A nanobody against the peptide chaperone PqqD

The target is PqqD from Paracoccus, a peptide chaperone of pyrroloquinoline quinone biosynthesis. The nanobody's site is a largely hydrophobic patch where an exposed strand edge and the loop after it meet neighbouring helices. All structures and effects on binding described here are computed, so however plausible they seem, they remain unmeasured predictions.

Target sequence: MTVQNRVAPAEPGDPGFVAPDPDPPLTDDTVPYLPRGVRLAHDRVRDMRVLLAPERAIQLVAIGDAILSALDGRTLGRIVADLAAAYGAPRDQIDADVRAFLQGLIDRRMVFVRLP

Starting nanobody: EVQLVESGGGLVQAGDSLRLSCTASGRTLSLYYAAWFRQAPGKEREFVSVIEVLEGDTDYADSVRGRFSISADSAKNTVYLQMNSLKPEDTAVYYCAVRPAFYAGGRRRPGGYDHWGQGTQVTVSS

The predicted pose of the binder on its target:
């Protein structure tokens, strides 16, 4: 018999089934990261930075490269603060832009989110 | 909530110059592509020029290359289009548009831009 906590998994349709929790939402205290199979690389033919995934490559410009290079275990809040300082841009704007960028990649399963 | 205001359009004669301005409020343009598009009556909106504001990289439609020059003044949060040697074929409404500069691709396509000005009319008479 499963206890009342939610750690006892079951099959879909069984009594007590609890779907696996989704990744946490992207917030200041969470850590965005590149999942297995997704990496930054240099495209030698075009002399530019690219984000590589199993079925696609996305060509980056400087700010896209900077955001993805900052996915090194830092929290989103730390990443936003560091980028705002590096570019001399208002934190509100950097926060909105970084979140929109990362959320688009999260939706495509090219960026994941974890707790620290 | 970026708002874009174009100015500088008008009626000129072939061979004249005009300078269009696009001033942004609500957000700094330094991390954006800023582009000019134009639309003549009965035609599709077409790409004119784009600048990556932070790095200064520019691109131009073949029809304007060598005649038009795009530039930015980050301190004034303004992008300019210097239009020299104007031709009657340049007659159009000119639109300023911006998008965050994350990716190299798609900067020439109007569908990639979520923020647009109201447009400024340029009319070049022969």
């Amino acid at each position: 018999m499963t206890v009342q906590n939610r750690v006892a998994p079951a099959e879909p349709g069984d009594p007590g089934f609890v779907a696996p929790d989704p990744d946490p939402p992207l917030t200041d205290d969470t850590v965005p990261y590149l999942p297995r199979g997704v990496r930054l690389a240099h495209d030698r033919v075009r002399d530019m930075r690219v984000l590589l995934a199993p079925e696609r490559a996305i060509q980056l410009v400087a700010i896209g490269d900077a955001i993805l290079s900052a996915l090194d275990g830092r929290t989103l809040g730390r990443i936003v603060a560091d980028l705002a300082a590096a570019y001399g841009a208002p934190r509100d704007q950097i926060d909105a832009d970084v979140r929109a960028f990362l959320q688009g990649l999260i939706d495509r399963r090219m960026v994941f989110v974890r707790l620290p | 909530e970026v708002q874009l205001v174009e100015s500088g359009g008008g009626l000129v004669q072939a061979g004249d110059s005009l300078r269009l301005s696009c001033t942004a409020s609500g957000r700094t343009l330094s991390l954006y592509y800023a582009a000019w598009f134009r639309q003549a009556p009965g035609k599709e909106r077409e790409f004119v020029s784009v600048i990556e504001v932070l790095e200064g990289d520019t691109d131009y439609a073949d029809s304007v290359r060598g005649r038009f020059s795009i530039s930015a003044d980050s301190a004034k949060n303004t992008v300019y289009l210097q239009m020299n040697s104007l031709k009657p074929e340049d007659t159009a409404v000119y639109y300023c548009a911006v998008r965050p500069a994350f990716y190299a691709g798609g900067r020439r396509r109007p569908g990639g831009y979520d923020h647009w000005g109201q447009g400024t009319q340029v009319t070049v008479s022969s």

Residues are numbered sequentially along each chain, without an antibody numbering scheme. At the start, the nanobody's CDR3 pairs backbone to backbone with the target, F102 with target V61 and A104 with target Q59. The ring of F102 lies against target I63, I67, D97 and F101, and Y103 against target I58, L60 and F101. In CDR1, R27 forms a salt bridge with target D97, T28 makes a backbone hydrogen bond to target Q93, and L31 rests on target Y87 and I94. L54 in CDR2 also meets target Y87. All mutations are in the nanobody.

The first variant, L31→V/A101→Q/Y103→L/A104→L, is expected to be a much weaker binder than the start. It has no reliable modelled pose, so only the old contacts can guide an explanation. Valine shortens the reach toward target Y87 and I94, leucine removes the ring beside target F101, and positions 101 and 104 gain bulk close to the target backbone. Any of these could contribute.

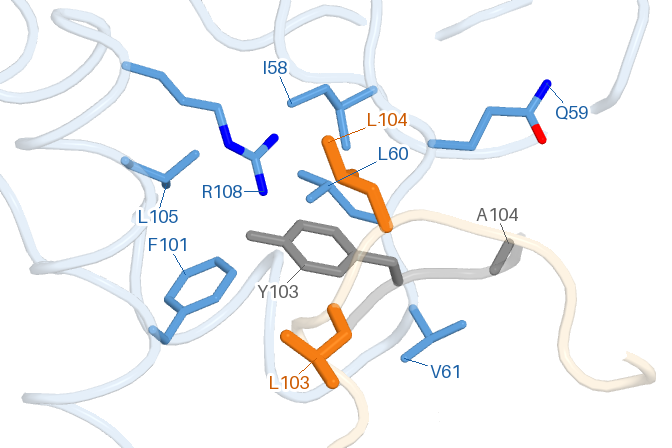
Y103→L and A104→L, overlaid on the earlier pose near target I58, Q59, L60 and F101, with old side chains gray, new ones orange and target residues blue. Here and below, any dashes link polar atoms that lie close in one sampled model; the description keeps to bonds found in a majority of the models.

With Y32→K/Y33→E/L54→S/Y103→H, predicted affinity decreases sharply, and the complex cannot be placed with confidence. The nanobody's Y32 only grazed target Q93 and D97, and Y33 grazed target V61. L54 and Y103 covered hydrophobic surface, which serine and histidine probably suit less well.

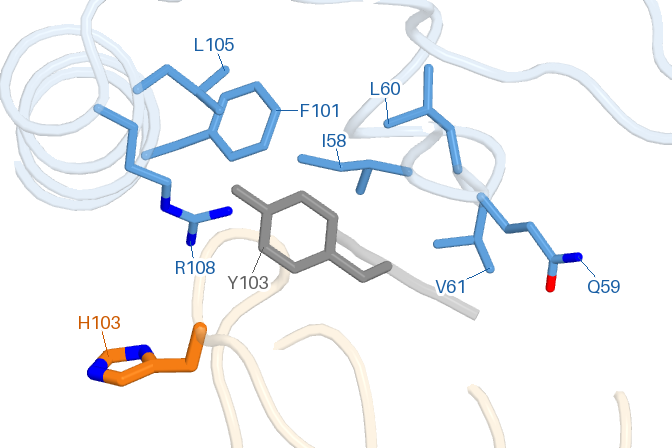
Y103→H, overlaid on the earlier pose beside target I58, L60 and F101.

Y32→L/Y33→W/L54→E/Y103→S changes the same positions and is far inferior by the score. The pose is again uncertain. Serine cannot fill the space Y103 occupied, and glutamate would bring a charge against the ring of target Y87, although neither effect is tested separately.

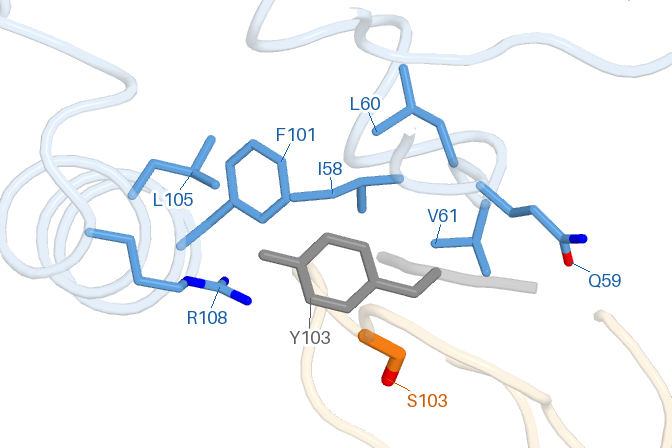
Y103→S with target I58, L60 and F101.

Predicted affinity decreases for R27→Q/Y32→N/Y33→R/E52→D, which also lacks a dependable pose. Neutral glutamine cannot keep the salt bridge to target D97. The other positions made only glancing contacts, E52 in CDR2 with target V61 and A62, but they may share in the loss.

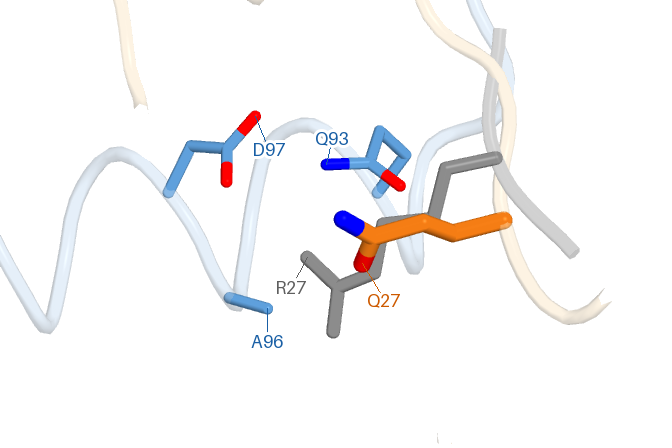
R27→Q with target Q93, A96 and D97.

T28→S alone gives what is expected to be a much weaker binder, with no trustworthy pose. Serine lacks only a methyl group and should still allow the backbone hydrogen bond to target Q93, so the contacts do not explain the drop.

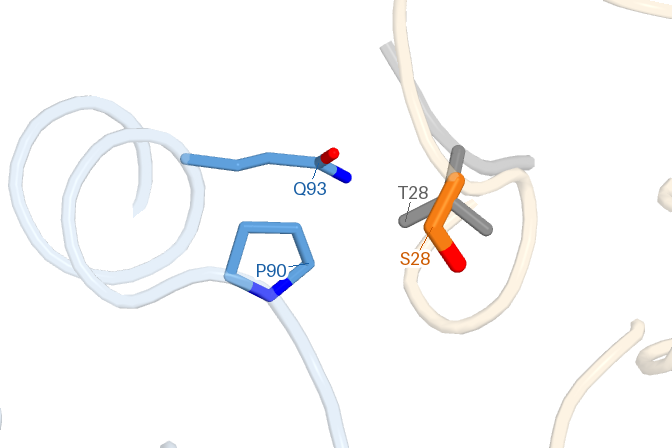
T28→S beside target P90 and Q93.

The CDR3 mutation R107→G is far inferior by the score. The arginine had no lasting contact with the target, yet the variant has no well-defined pose. Glycine may loosen the loop that presents the nanobody's F102 and Y103, though this is only an inference.

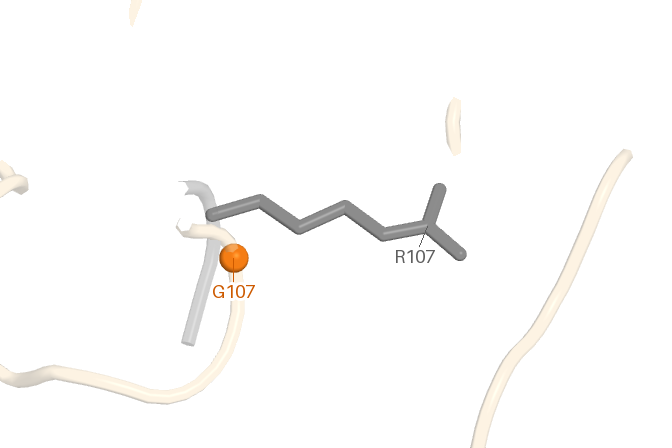
R107→G, with no target residue near enough to be drawn.

For L31→R/L54→Y/P100→G/F102→R, predicted affinity decreases greatly, and no convincing pose emerges. The arginines put charge where L31 and F102 met mostly hydrophobic surface, and tyrosine adds bulk beside target Y87. Glycine also removes the rigidity of P100, which lightly touched target D97. Their separate effects are unknown.

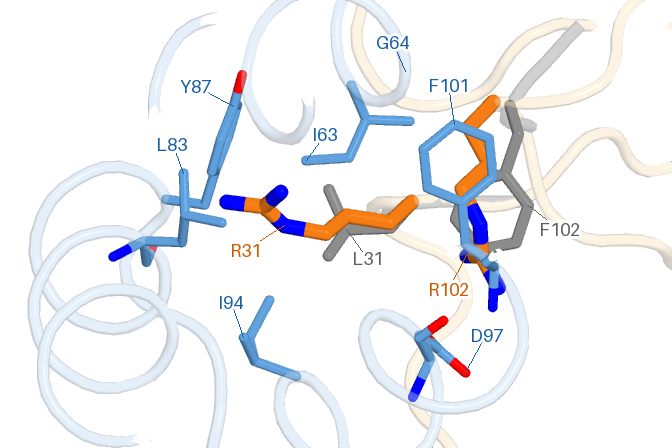
F102→R and L31→R, overlaid on the earlier pose among target I63, Y87, I94, D97 and F101.

Y32→F is expected to be a much weaker binder, and its placement is unresolved. Only a hydroxyl is removed, from a residue that just brushed target Q93 and D97. That hydroxyl may serve this polar part of the site better than such slight contact suggests.

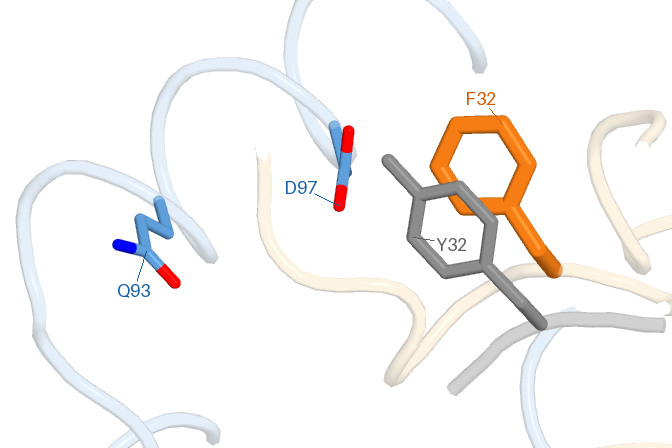
Y32→F near target Q93 and D97.

L31→I is far superior by the score and becomes the best design so far. Isoleucine keeps the contact with target Y87 and gives up the one with target I94. Next door, the nanobody's Y32 now lies against target D97 and hydrogen-bonds to it. The differently branched side chain may settle CDR1 into a position that allows this bond, which would fit the result for Y32→F.

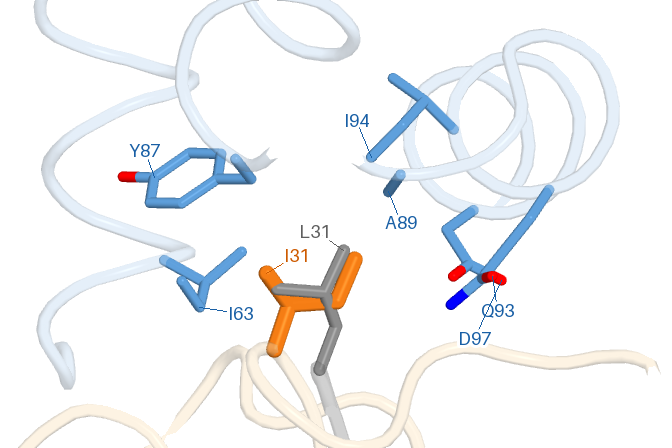
L31→I with target I63, Y87, I94 and D97.

On this new background, predicted affinity decreases steeply with Y33→F/E55→Q/F102→H/Y103→F, and the pose becomes unreliable. In the best design so far, Y103 hydrogen-bonds to target R108, which phenylalanine cannot do. Histidine is also smaller and more polar than the F102 ring that meets target I67 and F101. Y33 and E55 only skimmed target V61 and A62, respectively, but cannot be ruled out.

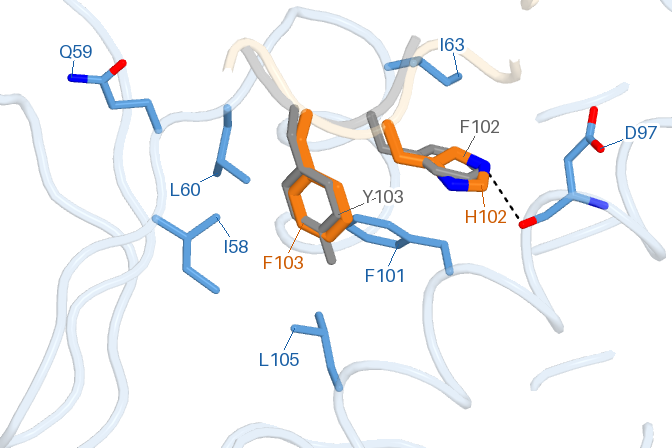
F102→H and Y103→F with target I58, L60, I63, D97 and F101.

T28→S, now combined with I31, is far inferior by the score. The backbone hydrogen bond to target Q93 survives, while target D97 gains contact with the nanobody's I31 and loses it with P100. This suggests a small shift in seating, but hardly accounts for so large a loss.

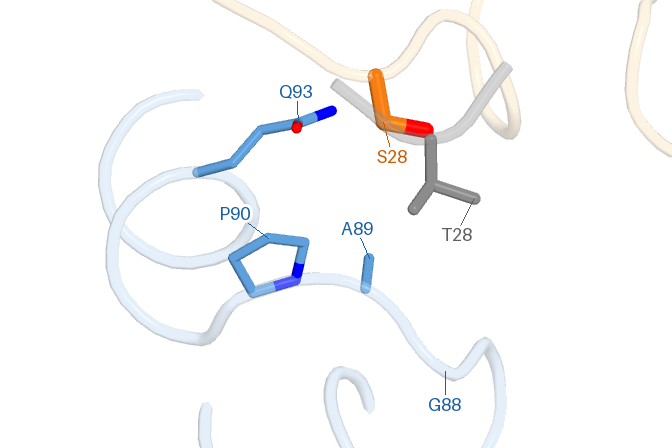
T28→S near target A89, P90 and Q93.

R27→W is expected to be a much weaker binder than the best design so far. In that design R27 rests on target Q93, rather than forming the starting salt bridge. A rigid indole may be hard to accommodate with these neighbours, but the variant gives no firm pose to check.

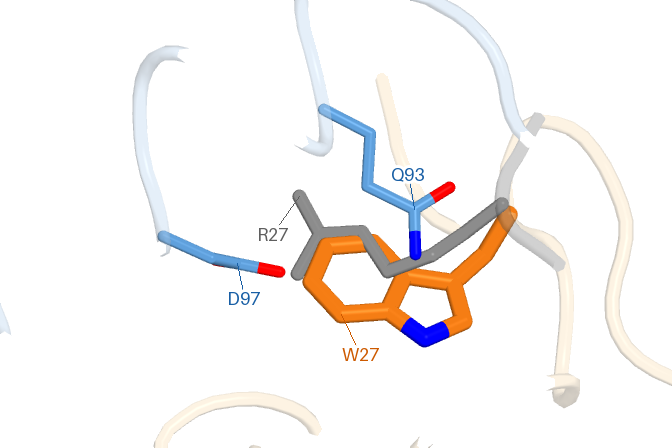
R27→W, overlaid on the earlier pose by target Q93 and D97.

Predicted affinity increases with R27→W/S30→I/I31→L/R99→K, and this variant is carried forward. W27 lies on target Q93, and the restored L31 reaches target I63 as well as Y87. I30, like the serine before it, only grazes target Y87, and position 99 in CDR3 still has no stable contact. Elsewhere, L54 gains target A62 and A101 forms backbone hydrogen bonds with target I63 and G64, while F102 loses target I67. The extended backbone pairing plausibly helps, but no single mutation can take the credit. Since W27 alone lowered predicted affinity, its effect appears to depend on the accompanying changes.

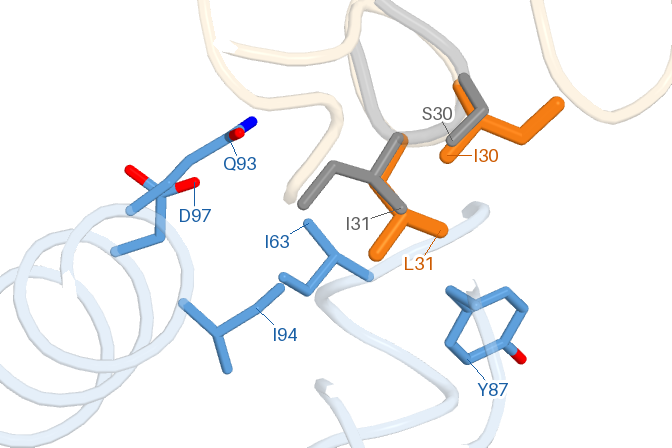
I31→L and S30→I with target I63, Y87, Q93 and I94.

In this setting T28→S leaves predicted affinity about the same, and threonine is retained. Either residue touches target A89 and makes the backbone hydrogen bond to target Q93. The methyl group's importance therefore seems to vary with the surrounding sequence, for reasons the contacts leave unclear.

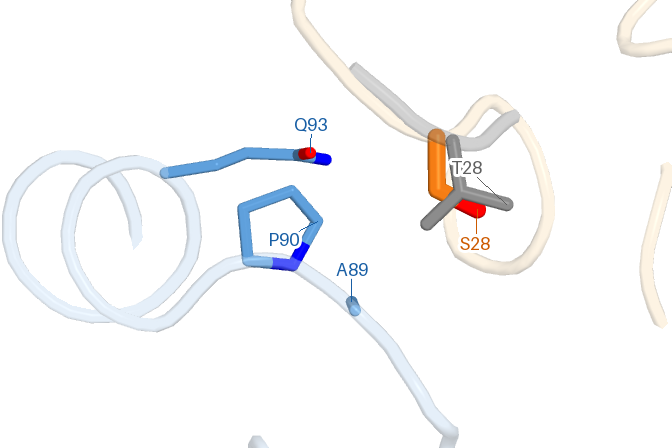
T28→S alongside target A89, P90 and Q93.

W27→S is far inferior by the score. Serine still touches target Q93, but the nanobody's T28 loses its hydrogen bond there, and Y33 loses target V61. L31 moves off target Y87 toward I94 and D97, while I30 takes up contact with Y87. In this background the large ring may hold CDR1 in place in a way serine cannot.

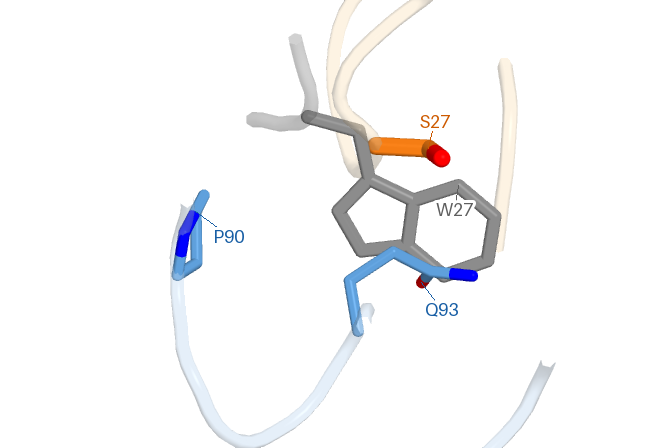
W27→S beside target P90 and Q93.

The best design overall carries R27→W/S30→I/R99→K, with position 31 back at leucine. Its modelled interface is confident, and it is expected to be a much stronger binder than the start.

Final nanobody: EVQLVESGGGLVQAGDSLRLSCTASGWTLILYYAAWFRQAPGKEREFVSVIEVLEGDTDYADSVRGRFSISADSAKNTVYLQMNSLKPEDTAVYYCAVKPAFYAGGRRRPGGYDHWGQGTQVTVSS

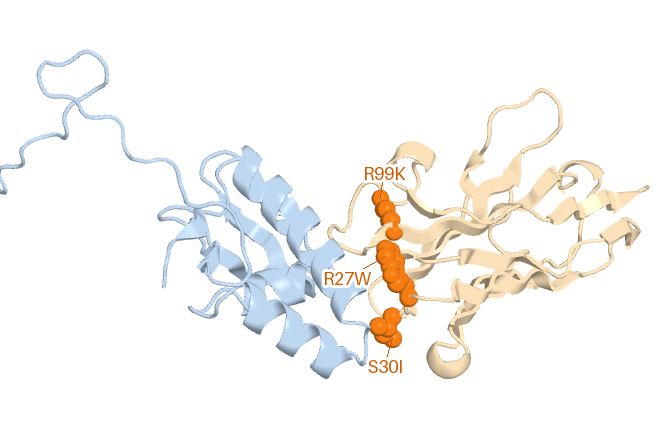
The whole final complex, with the target pale blue, the nanobody pale orange and side chains that differ from the start as orange spheres.

For this target, the predictions favor a CDR3 whose residues 101, 102 and 104 pair with the target backbone at Q59, V61, I63 and G64. They favor small alanines flanking an aromatic pair, with F102 against target I63 and F101, and Y103 covering target I58 and L60 while hydrogen-bonding to R108. These preferences rest on contacts and combined mutations, not on isolated changes. In CDR2, L54 supplies hydrophobic contact with target A62 and Y87, and E52 hydrogen-bonds to the backbone of target A62.

In CDR1, the predictions favor tyrosine at 32 for its hydrogen bond to target D97, and leucine or isoleucine at 31, depending on the neighbours, against target Y87. Threonine is the safer choice at 28, and tryptophan at 27 is favored only together with the mutations that accompanied it. They argue against shrinking W27 to serine, removing the Y32 hydroxyl, putting glycine at 107 and, less certainly, placing charged or small polar side chains at 31, 54, 102 or 103.